Biochemist: What are we starting from?

Structural biologist: A 64-residue helical minibinder against a TetR family transcriptional regulator from Pseudomonadota. Every structure and binding effect here is computed, and nothing is measured.

Target: MVKNRTRKEETRRNMLDAASRGFRENGFAGVGVDGIAKAANATSGAFYAHFGSKDGAFRAALDLGLDEVIDGVPRFQRDYGDGWTDAFIEYYLGRAHRDDLACGCAMTSLSPEMTRADAQTRALYDRKMQTIATLIAKGLPQFGTQQQRAKAWAFLGILIGGLTMARALSDDSAIDDVSVAIKAAAAGLLKA

Starting binder: MKRISYFHRYYLIELEKALEAGDEKAVEEFRGFAIKALKDVGYDASDIEDPEEFIKYFAKKLAE

Structure prediction before any mutation:
């Protein structure tokens, strides 16, 4: 076998991709199983066979989306070195990311769903977000170890809150004001 | 092992912007980032020197 994927694996991946986009765009409550399956050219029966439930698909989409951040943070650190936080701020709060709700960062899109999620999904979120905070903290050598963790959580909160507000506003002038203010706040947080 | 993600798409977006602006330094910088990002997911694009050719290749890989 030259390829590692079977037809079953390809169907699962297509449904996971459709679910990931749907949950980001519409929230958990706004996505139907039949709609996910149809978008992936699959049946609702195939959906349940792969994911067990809508909650199972949401958990898989959350897992995938937070893993993208776990991979992405060290990439920014390697690529930008000491400038990585400024680059990450520009990436996270940039217009391209703001406008891309369907494929944007799972941290902003999916964190608000956690208060209504089941215990297993919330446990996954806890573990992955703590991993992300640790990865960020390791890139903040200007602070002592104790402060690095606190700075990492604050940095995440500022970025998630800023993107959330910038996407929610419809007045271009207000969007620009928020973007400028939040970028400055995020950068100022990380000054020694 | 690793998947193409929004972080890969971000580098393509920045590379396209740099090329449109005629910012040769930014083109070289984001091409370098994109080469490393593609290599992490199993693609070697280091021999594609022309920026427009590189962008087409990168965009094709993102679409796969």
């Amino acid at each position: 076998m030259v390829k590692n994927r079977t037809r079953k694996e390809e169907t699962r991946r297509n449904m996971l991709d459709a679910a990931s986009r749907g949950f980001r765009e519409n929230g958990f409550a706004g996505v139907g199983v039949d709609g996910i399956a149809k978008a992936a050219n699959a049946t609702s029966g195939a959906f349940y066979a792969h994911f067990g439930s809508k909650d199972g698909a949401f958990r898989a989409a959350l897992d995938l989306g937070l893993d993208e951040v776990i991979d992405g943070v060290p990439r920014f650190q390697r690529d930008y070195g000491d400038g990585w936080t400024d680059a990450f701020i520009e990436y996270y709060l940039g217009r391209a990311h703001r406008d891309d709700l369907a494929c944007g960062c799972a941290m902003t899109s999916l964190s608000p769903e956690m208060t209504r999620a089941d215990a297993q999904t919330r446990a996954l979120y806890d573990r992955k977000m703590q991993t992300i905070a640790t990865l960020i903290a390791k890139g903040l050598p200007q602070f002592g170890t104790q402060q690095q963790r606190a700075k990492a959580w604050a940095f995440l909160g500022i970025l998630i809150g800023g993107l959330t507000m910038a996407r929610a506003l419809s007045d271009d002038s207000a969007i620009d004001d928020v973007s400028v203010a939040i970028k400055a706040a995020a950068a100022g947080l990380l000054k020694a | 092992m690793k998947r193409i993600s929004y972080f890969h798409r971000y580098y393509l977006i920045e590379l396209e912007k740099a090329l449109e602006a005629g910012d040769e330094k930014a083109v070289e910088e984001f091409r370098g980032f994109a080469i490393k990002a593609l290599k992490d997911v199993g693609y070697d694009a280091s021999d594609i020197e022309d920026p427009e050719e590189f962008i087409k290749y990168f965009a094709k890989k993102l679409a796969e």

Biochemist: How does it sit?

Structural biologist: On the binder's first helix, Y6 lies against target Y91, H97 and D100, while F7 meets target E68, V69, G72, F76, F88 and Y91. Binder Y10 touches target F76 and Y91, and binder Y11 rests on target R75 and hydrogen-bonds to D79. The second helix adds F33 against target D79 and Y80, plus salt bridges from K36 to target D79 and from D40 to target R75 and R78.

Biochemist: Is binding impaired by I4->L/E29->K?

Structural biologist: Not at all; it's predicted to be enhanced. Position 4, in the opening loop, makes no lasting contact either way. In the second helix, E29 made none, but K29 brushes target D79, a plausibly better charge match. Binder Y10 also gains a hydrogen bond to D79, while D40 loses target R75. Neither substitution can take sole credit, and both enter the baseline.

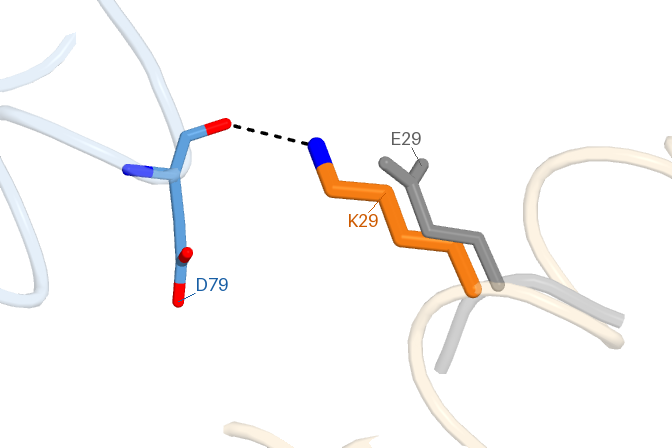
E29->K near target D79, with the old binder overlaid on the new pose, the old side chain gray, the new orange and target residues blue. Here and below, any dashes link polar atoms that lie close in one sampled model; a bond that most other predictions lack is treated as absent in the text.

Biochemist: After F7->K/Y11->D, does it bind more or less avidly?

Structural biologist: Less avidly, the prediction suggests, and with no reliable pose. Charges replace first-helix rings that lay against target F76, F88 and R75, probably sacrificing nonpolar packing. The baseline stays.

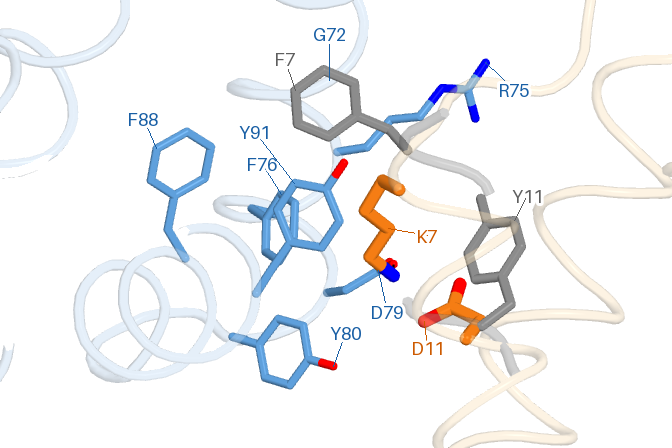
F7->K/Y11->D with target R75, F76, D79 and F88.

Biochemist: Judge the F7->K/Y11->L variant: does binding drop?

Structural biologist: Yes, predicted binding drops steeply, again without a dependable pose. Leucine at 11 fares worse than aspartate, so a greasy side chain beside target R75 doesn't rescue a binder carrying K7.

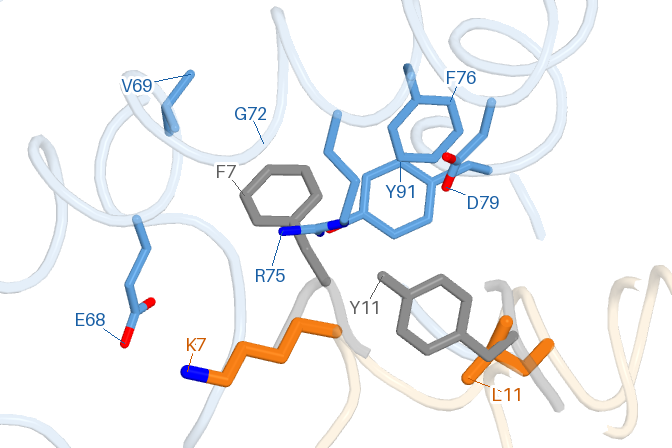
F7->K/Y11->L with target E68, R75, F76 and D79.

Biochemist: Does S5->L/Y10->L impair binding?

Structural biologist: Yes, severely in the model, leaving the pose uncertain. Loop residue S5 touched target E68, and first-helix Y10 lay against target F76, Y80 and Y91 while hydrogen-bonding to D79. Leucine lacks both ring and hydroxyl, though either substitution could be responsible.

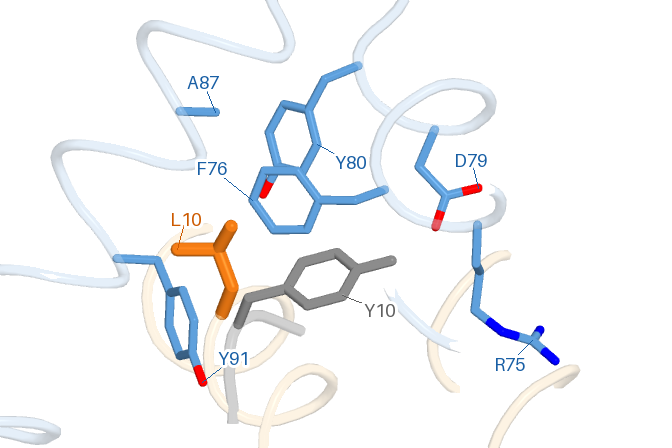
Y10->L with target F76, D79, Y80 and Y91.

Biochemist: More or less avid with Y6->V/F7->E?

Structural biologist: Much less, by prediction, and no trustworthy pose emerges. Valine probably can't span target Y91, H97, G104 and C105 as Y6 did, and glutamate brings negative charge toward target E68 and a largely nonpolar patch.

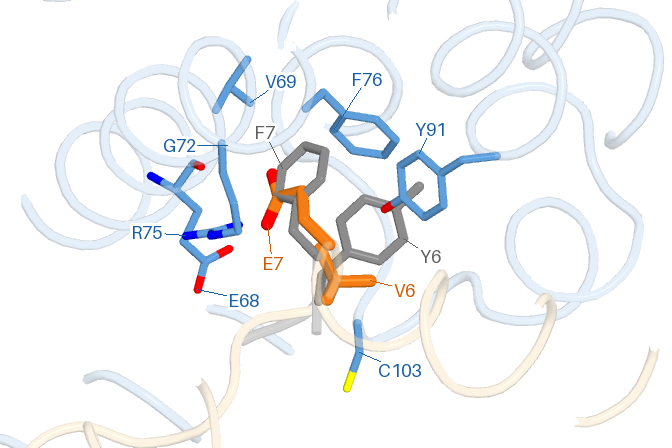
Y6->V/F7->E with target E68, F76, Y91 and C103.

Biochemist: Judge K2->R/E14->R: does binding fall?

Structural biologist: Yes, computed binding falls sharply, with no settled pose. K2, near the binder's start, had no stable contact, while first-helix E14 hydrogen-bonded to target Y80. Reversing that charge may hurt, but the contacts hardly explain so large a loss.

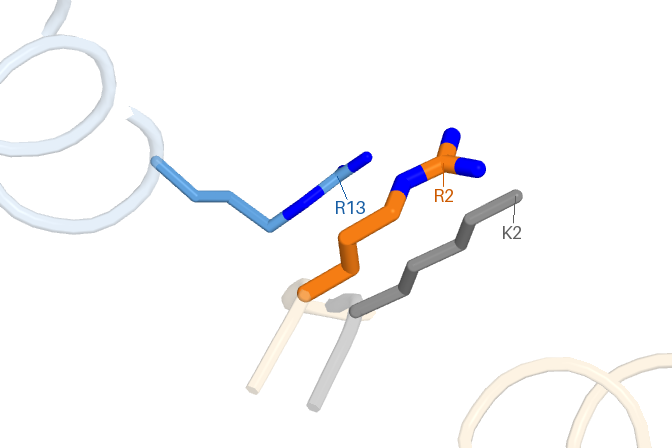
K2->R near target R13, with the variant overlaid on the earlier pose.

Biochemist: Is binding impaired by F7->L/E14->F?

Structural biologist: Yes, heavily, the model says, and it can't place the binder reliably. Leucine may fit the patch around target F76 poorly, and phenylalanine can't keep E14's hydrogen bond to target Y80. The two effects can't be separated.

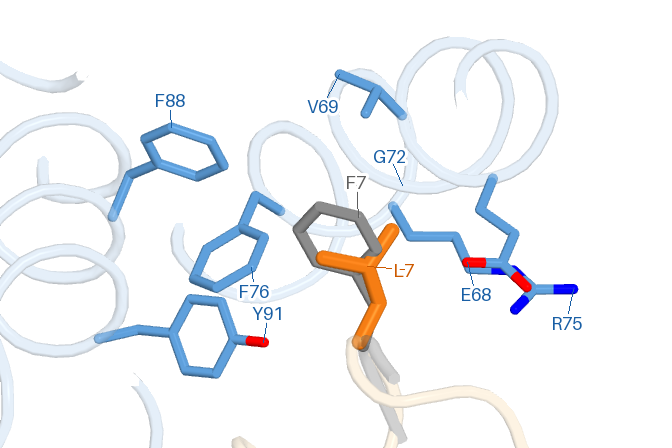
F7->L with target V69, G72, F76 and F88.

Biochemist: After F7->R/R9->Y, is binding more or less avid?

Structural biologist: Far less avid in the prediction, with the pose unresolved. Position 7 again puts a charge into nonpolar surroundings. First-helix R9, which touched target Y91, also gives up the charge that paired with target D100.

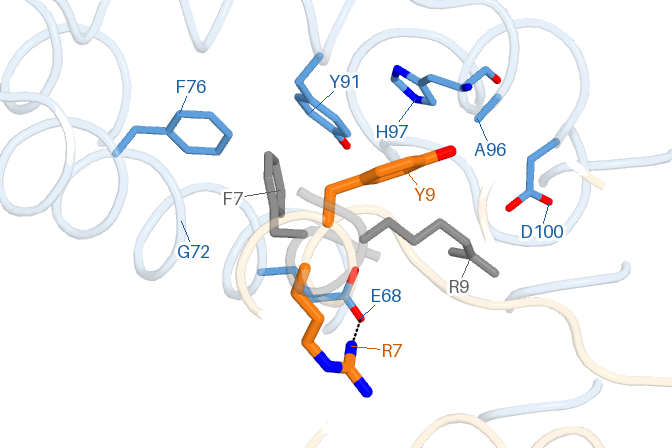
F7->R/R9->Y with target F76, Y91, H97 and D100.

Biochemist: Judge F7->M/F33->Y: does binding drop?

Structural biologist: No, it's predicted to hold steady. M7 keeps target G72, F76 and F88, trading E68 and V69 for Y91, so a flexible nonpolar chain can apparently stand in for the ring. Y33 leans on target D79 as F33 did. Without a gain, the baseline is unchanged.

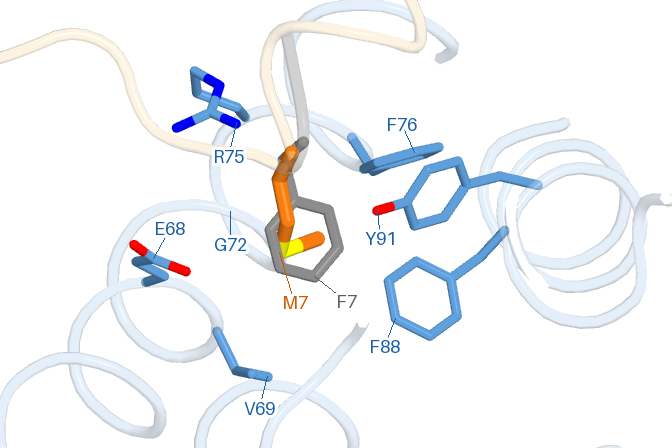
F7->M with target G72, F76, F88 and Y91.

Biochemist: Is binding impaired by I13->K/F33->Y?

Structural biologist: Yes, modelled binding is impaired, and the pose becomes doubtful. Y33 was tolerated in the previous step, so suspicion falls on K13, a charge where first-helix isoleucine rested against target Y91.

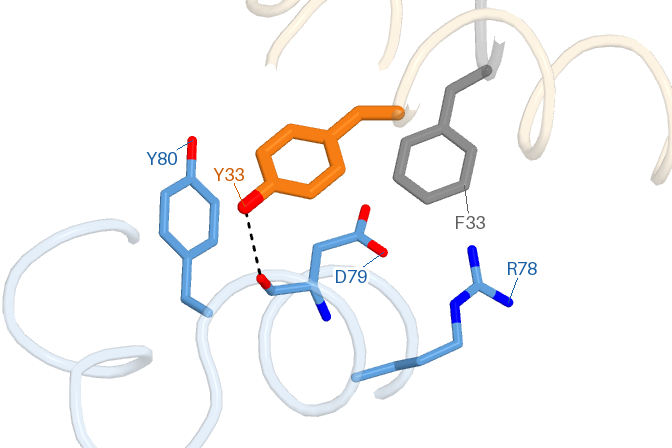
F33->Y with target R78, D79 and Y80.

Biochemist: More or less avid after R9->V/I13->V?

Structural biologist: Less, the model suggests, with no convincing pose. Both original side chains touched target Y91, and shorter valines may not reach it. The salt bridge to target D100 is also forfeited.

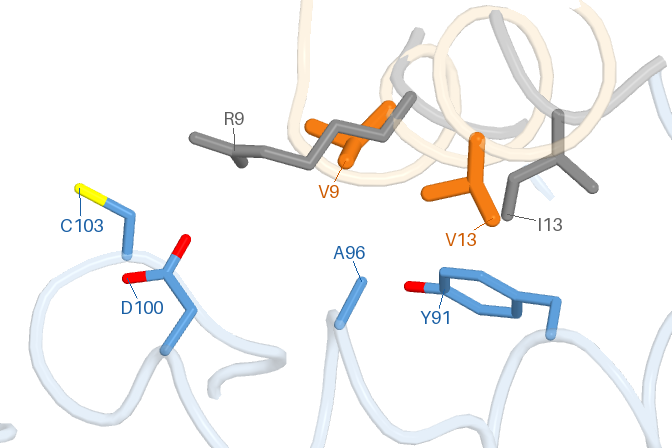
R9->V/I13->V with target Y91, A96 and D100.

Biochemist: Judge Y6->F/R9->Y: does binding decline?

Structural biologist: No, predicted binding stays about level, and the baseline stands. F6 keeps the packing on target Y91, H97, G104 and C105 but loses the hydrogen bond to H97. Y9 grazes target Y91 and has no bridge to D100. Both polar links look dispensable in this pose, which points to R7 as the earlier trouble.

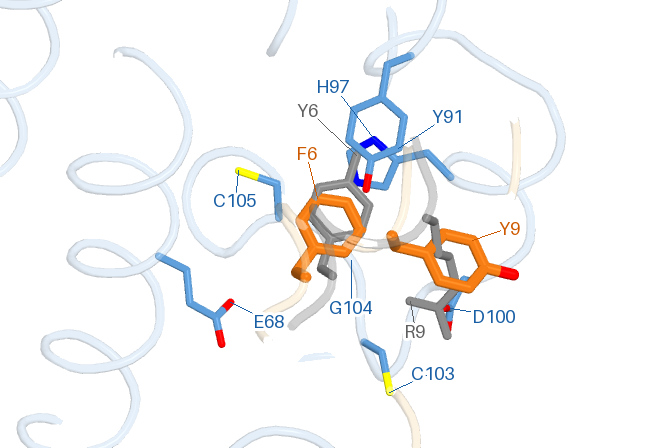
Y6->F/R9->Y with target Y91, H97, D100 and C105.

Biochemist: Is binding impaired by H8->K/F58->Y?

Structural biologist: Not at all; it's greatly enhanced in the prediction, and this becomes the baseline. Neither first-helix H8 nor third-helix F58 had a lasting target contact. Y58 still has none, and K8 sits near target R13, a like charge, so their own contacts don't explain the gain. The pose shifts, however. Binder S5 now hydrogen-bonds to target E68, while binder Y6 reaches target A96 and bonds through its hydroxyl to the backbone of Y91.

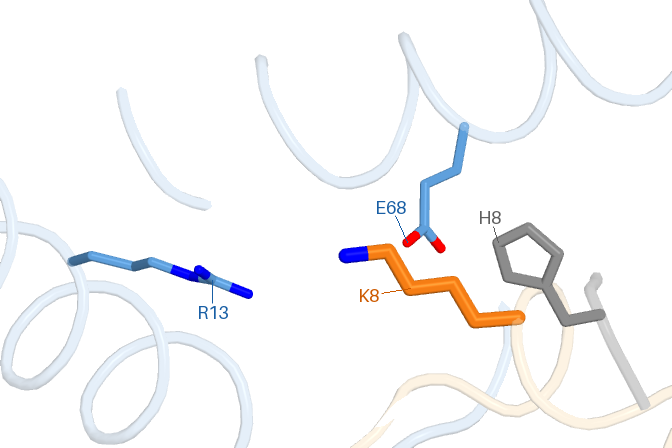
H8->K with target R13 and E68.

Biochemist: After Y6->F/E64->Q, does it bind more or less avidly?

Structural biologist: Much less avidly, by prediction. The binder's terminal residue 64 makes no steady contact either way. F6 has no hydroxyl for the target Y91 backbone and slips back toward G104 and C105, while binder S5 loses its bond to target E68. The hydroxyl, dispensable earlier, plausibly supports the newer pose, though it isn't changed alone.

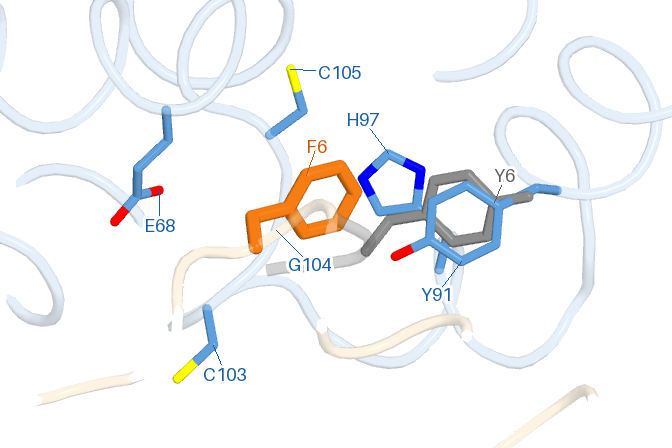
Y6->F with target Y91, H97, G104 and C105, with the old binder overlaid on the new pose.

Biochemist: Judge L4->W/Y10->W: does binding drop?

Structural biologist: Yes, the model has it dropping sharply. W4 loses leucine's light touch on target C103, and W10 keeps target Y91 but loses F76. Hydrogen bonds from binder S5 to target E68, and from binder Y6 to the target Y91 and C103 backbones, also go. The extra bulk may unseat the helix.

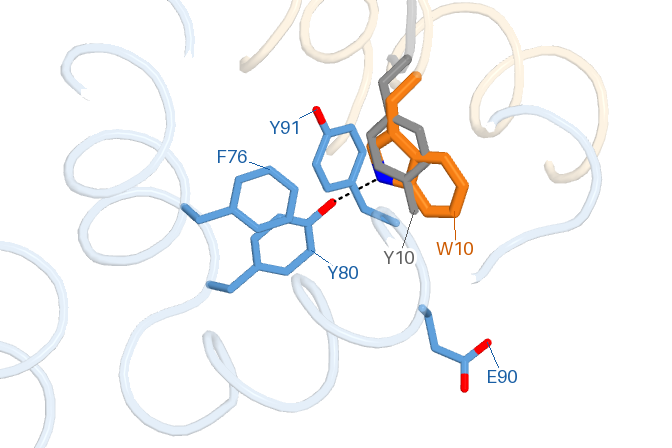
Y10->W with target F76, Y80 and Y91.

Biochemist: Does Y6->R/F30->Y impair binding?

Structural biologist: Yes, it's predicted to be badly impaired, in a different pose. R6 abandons target Y91, A96 and H97, pairing with E68 and bonding to the C103 backbone, but nearing positive R24. Second-helix F30 skimmed target Y80, whereas Y30 hydrogen-bonds to target E90. These polar links apparently can't replace the ring's packing.

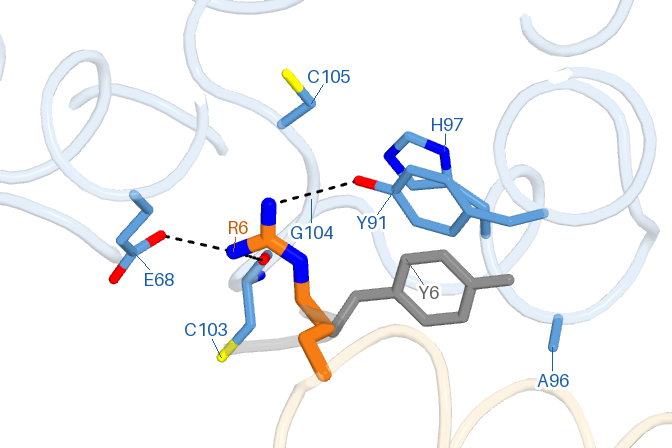
Y6->R with target E68, Y91, H97 and C103.

Biochemist: More or less avid with F7->H/F33->Q?

Structural biologist: Far less, the prediction says. As the pose shifts, H7 leaves target G72 and R75 for C105 and Y91, hydrogen-bonding to the latter. Q33 loses target Y80 and only brushes D79, and binder Y11 and K36 lose their links to D79. Both positions seem to prefer less polar side chains.

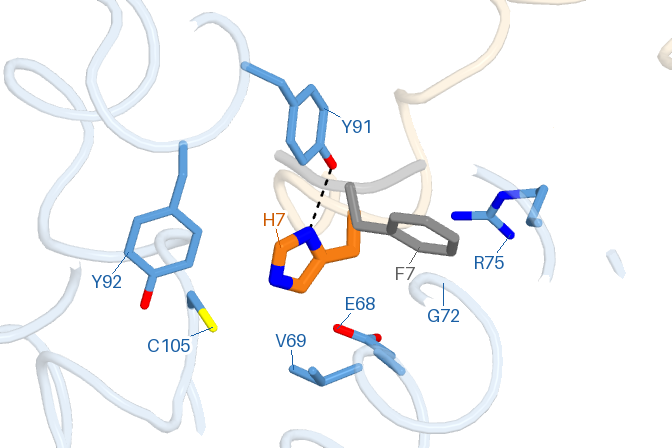
F7->H with target E68, G72, Y91 and C105.

Biochemist: Which design comes out best?

Structural biologist: The one carrying I4->L/H8->K/E29->K/F58->Y. It's predicted to bind far better than the start, with a confidently modelled interface.

Final binder: MKRLSYFKRYYLIELEKALEAGDEKAVEKFRGFAIKALKDVGYDASDIEDPEEFIKYYAKKLAE

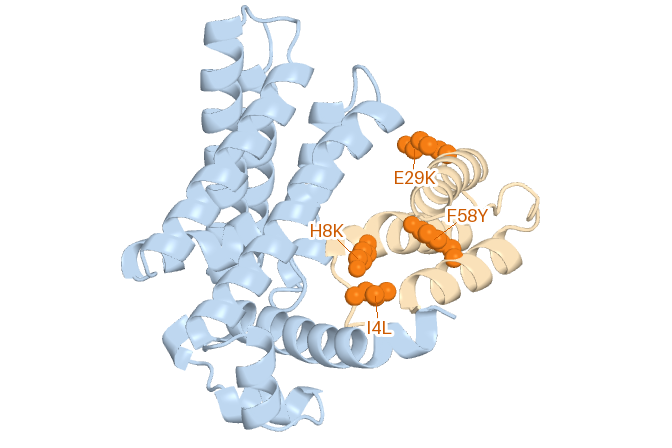
The final complex, with the target pale blue, the binder pale orange and side chains differing from the start as orange spheres.

Biochemist: So what does this target want?

Structural biologist: The predictions favor an aromatic face on the binder's first helix: tyrosine at 6 against target Y91, A96 and H97; phenylalanine at 7 against target E68, G72 and R75, with methionine tolerated in the earlier pose; tyrosine at 10 on target F76 and Y91; and tyrosine at 11 on target R75 and D79. They also favor a ring at 33 beside target D79 and Y80.

Around these, binder S5, R9, K36 and D40 pair with target E68, D100, D79 and R78, respectively. Avoid charges at binder positions 6, 7 and 13, and be wary of resizing Y10 or replacing E14. Substitutions come in pairs here, so these preferences are inferences, and the predicted gains come from changes outside the aromatic core that leave its side chains in place.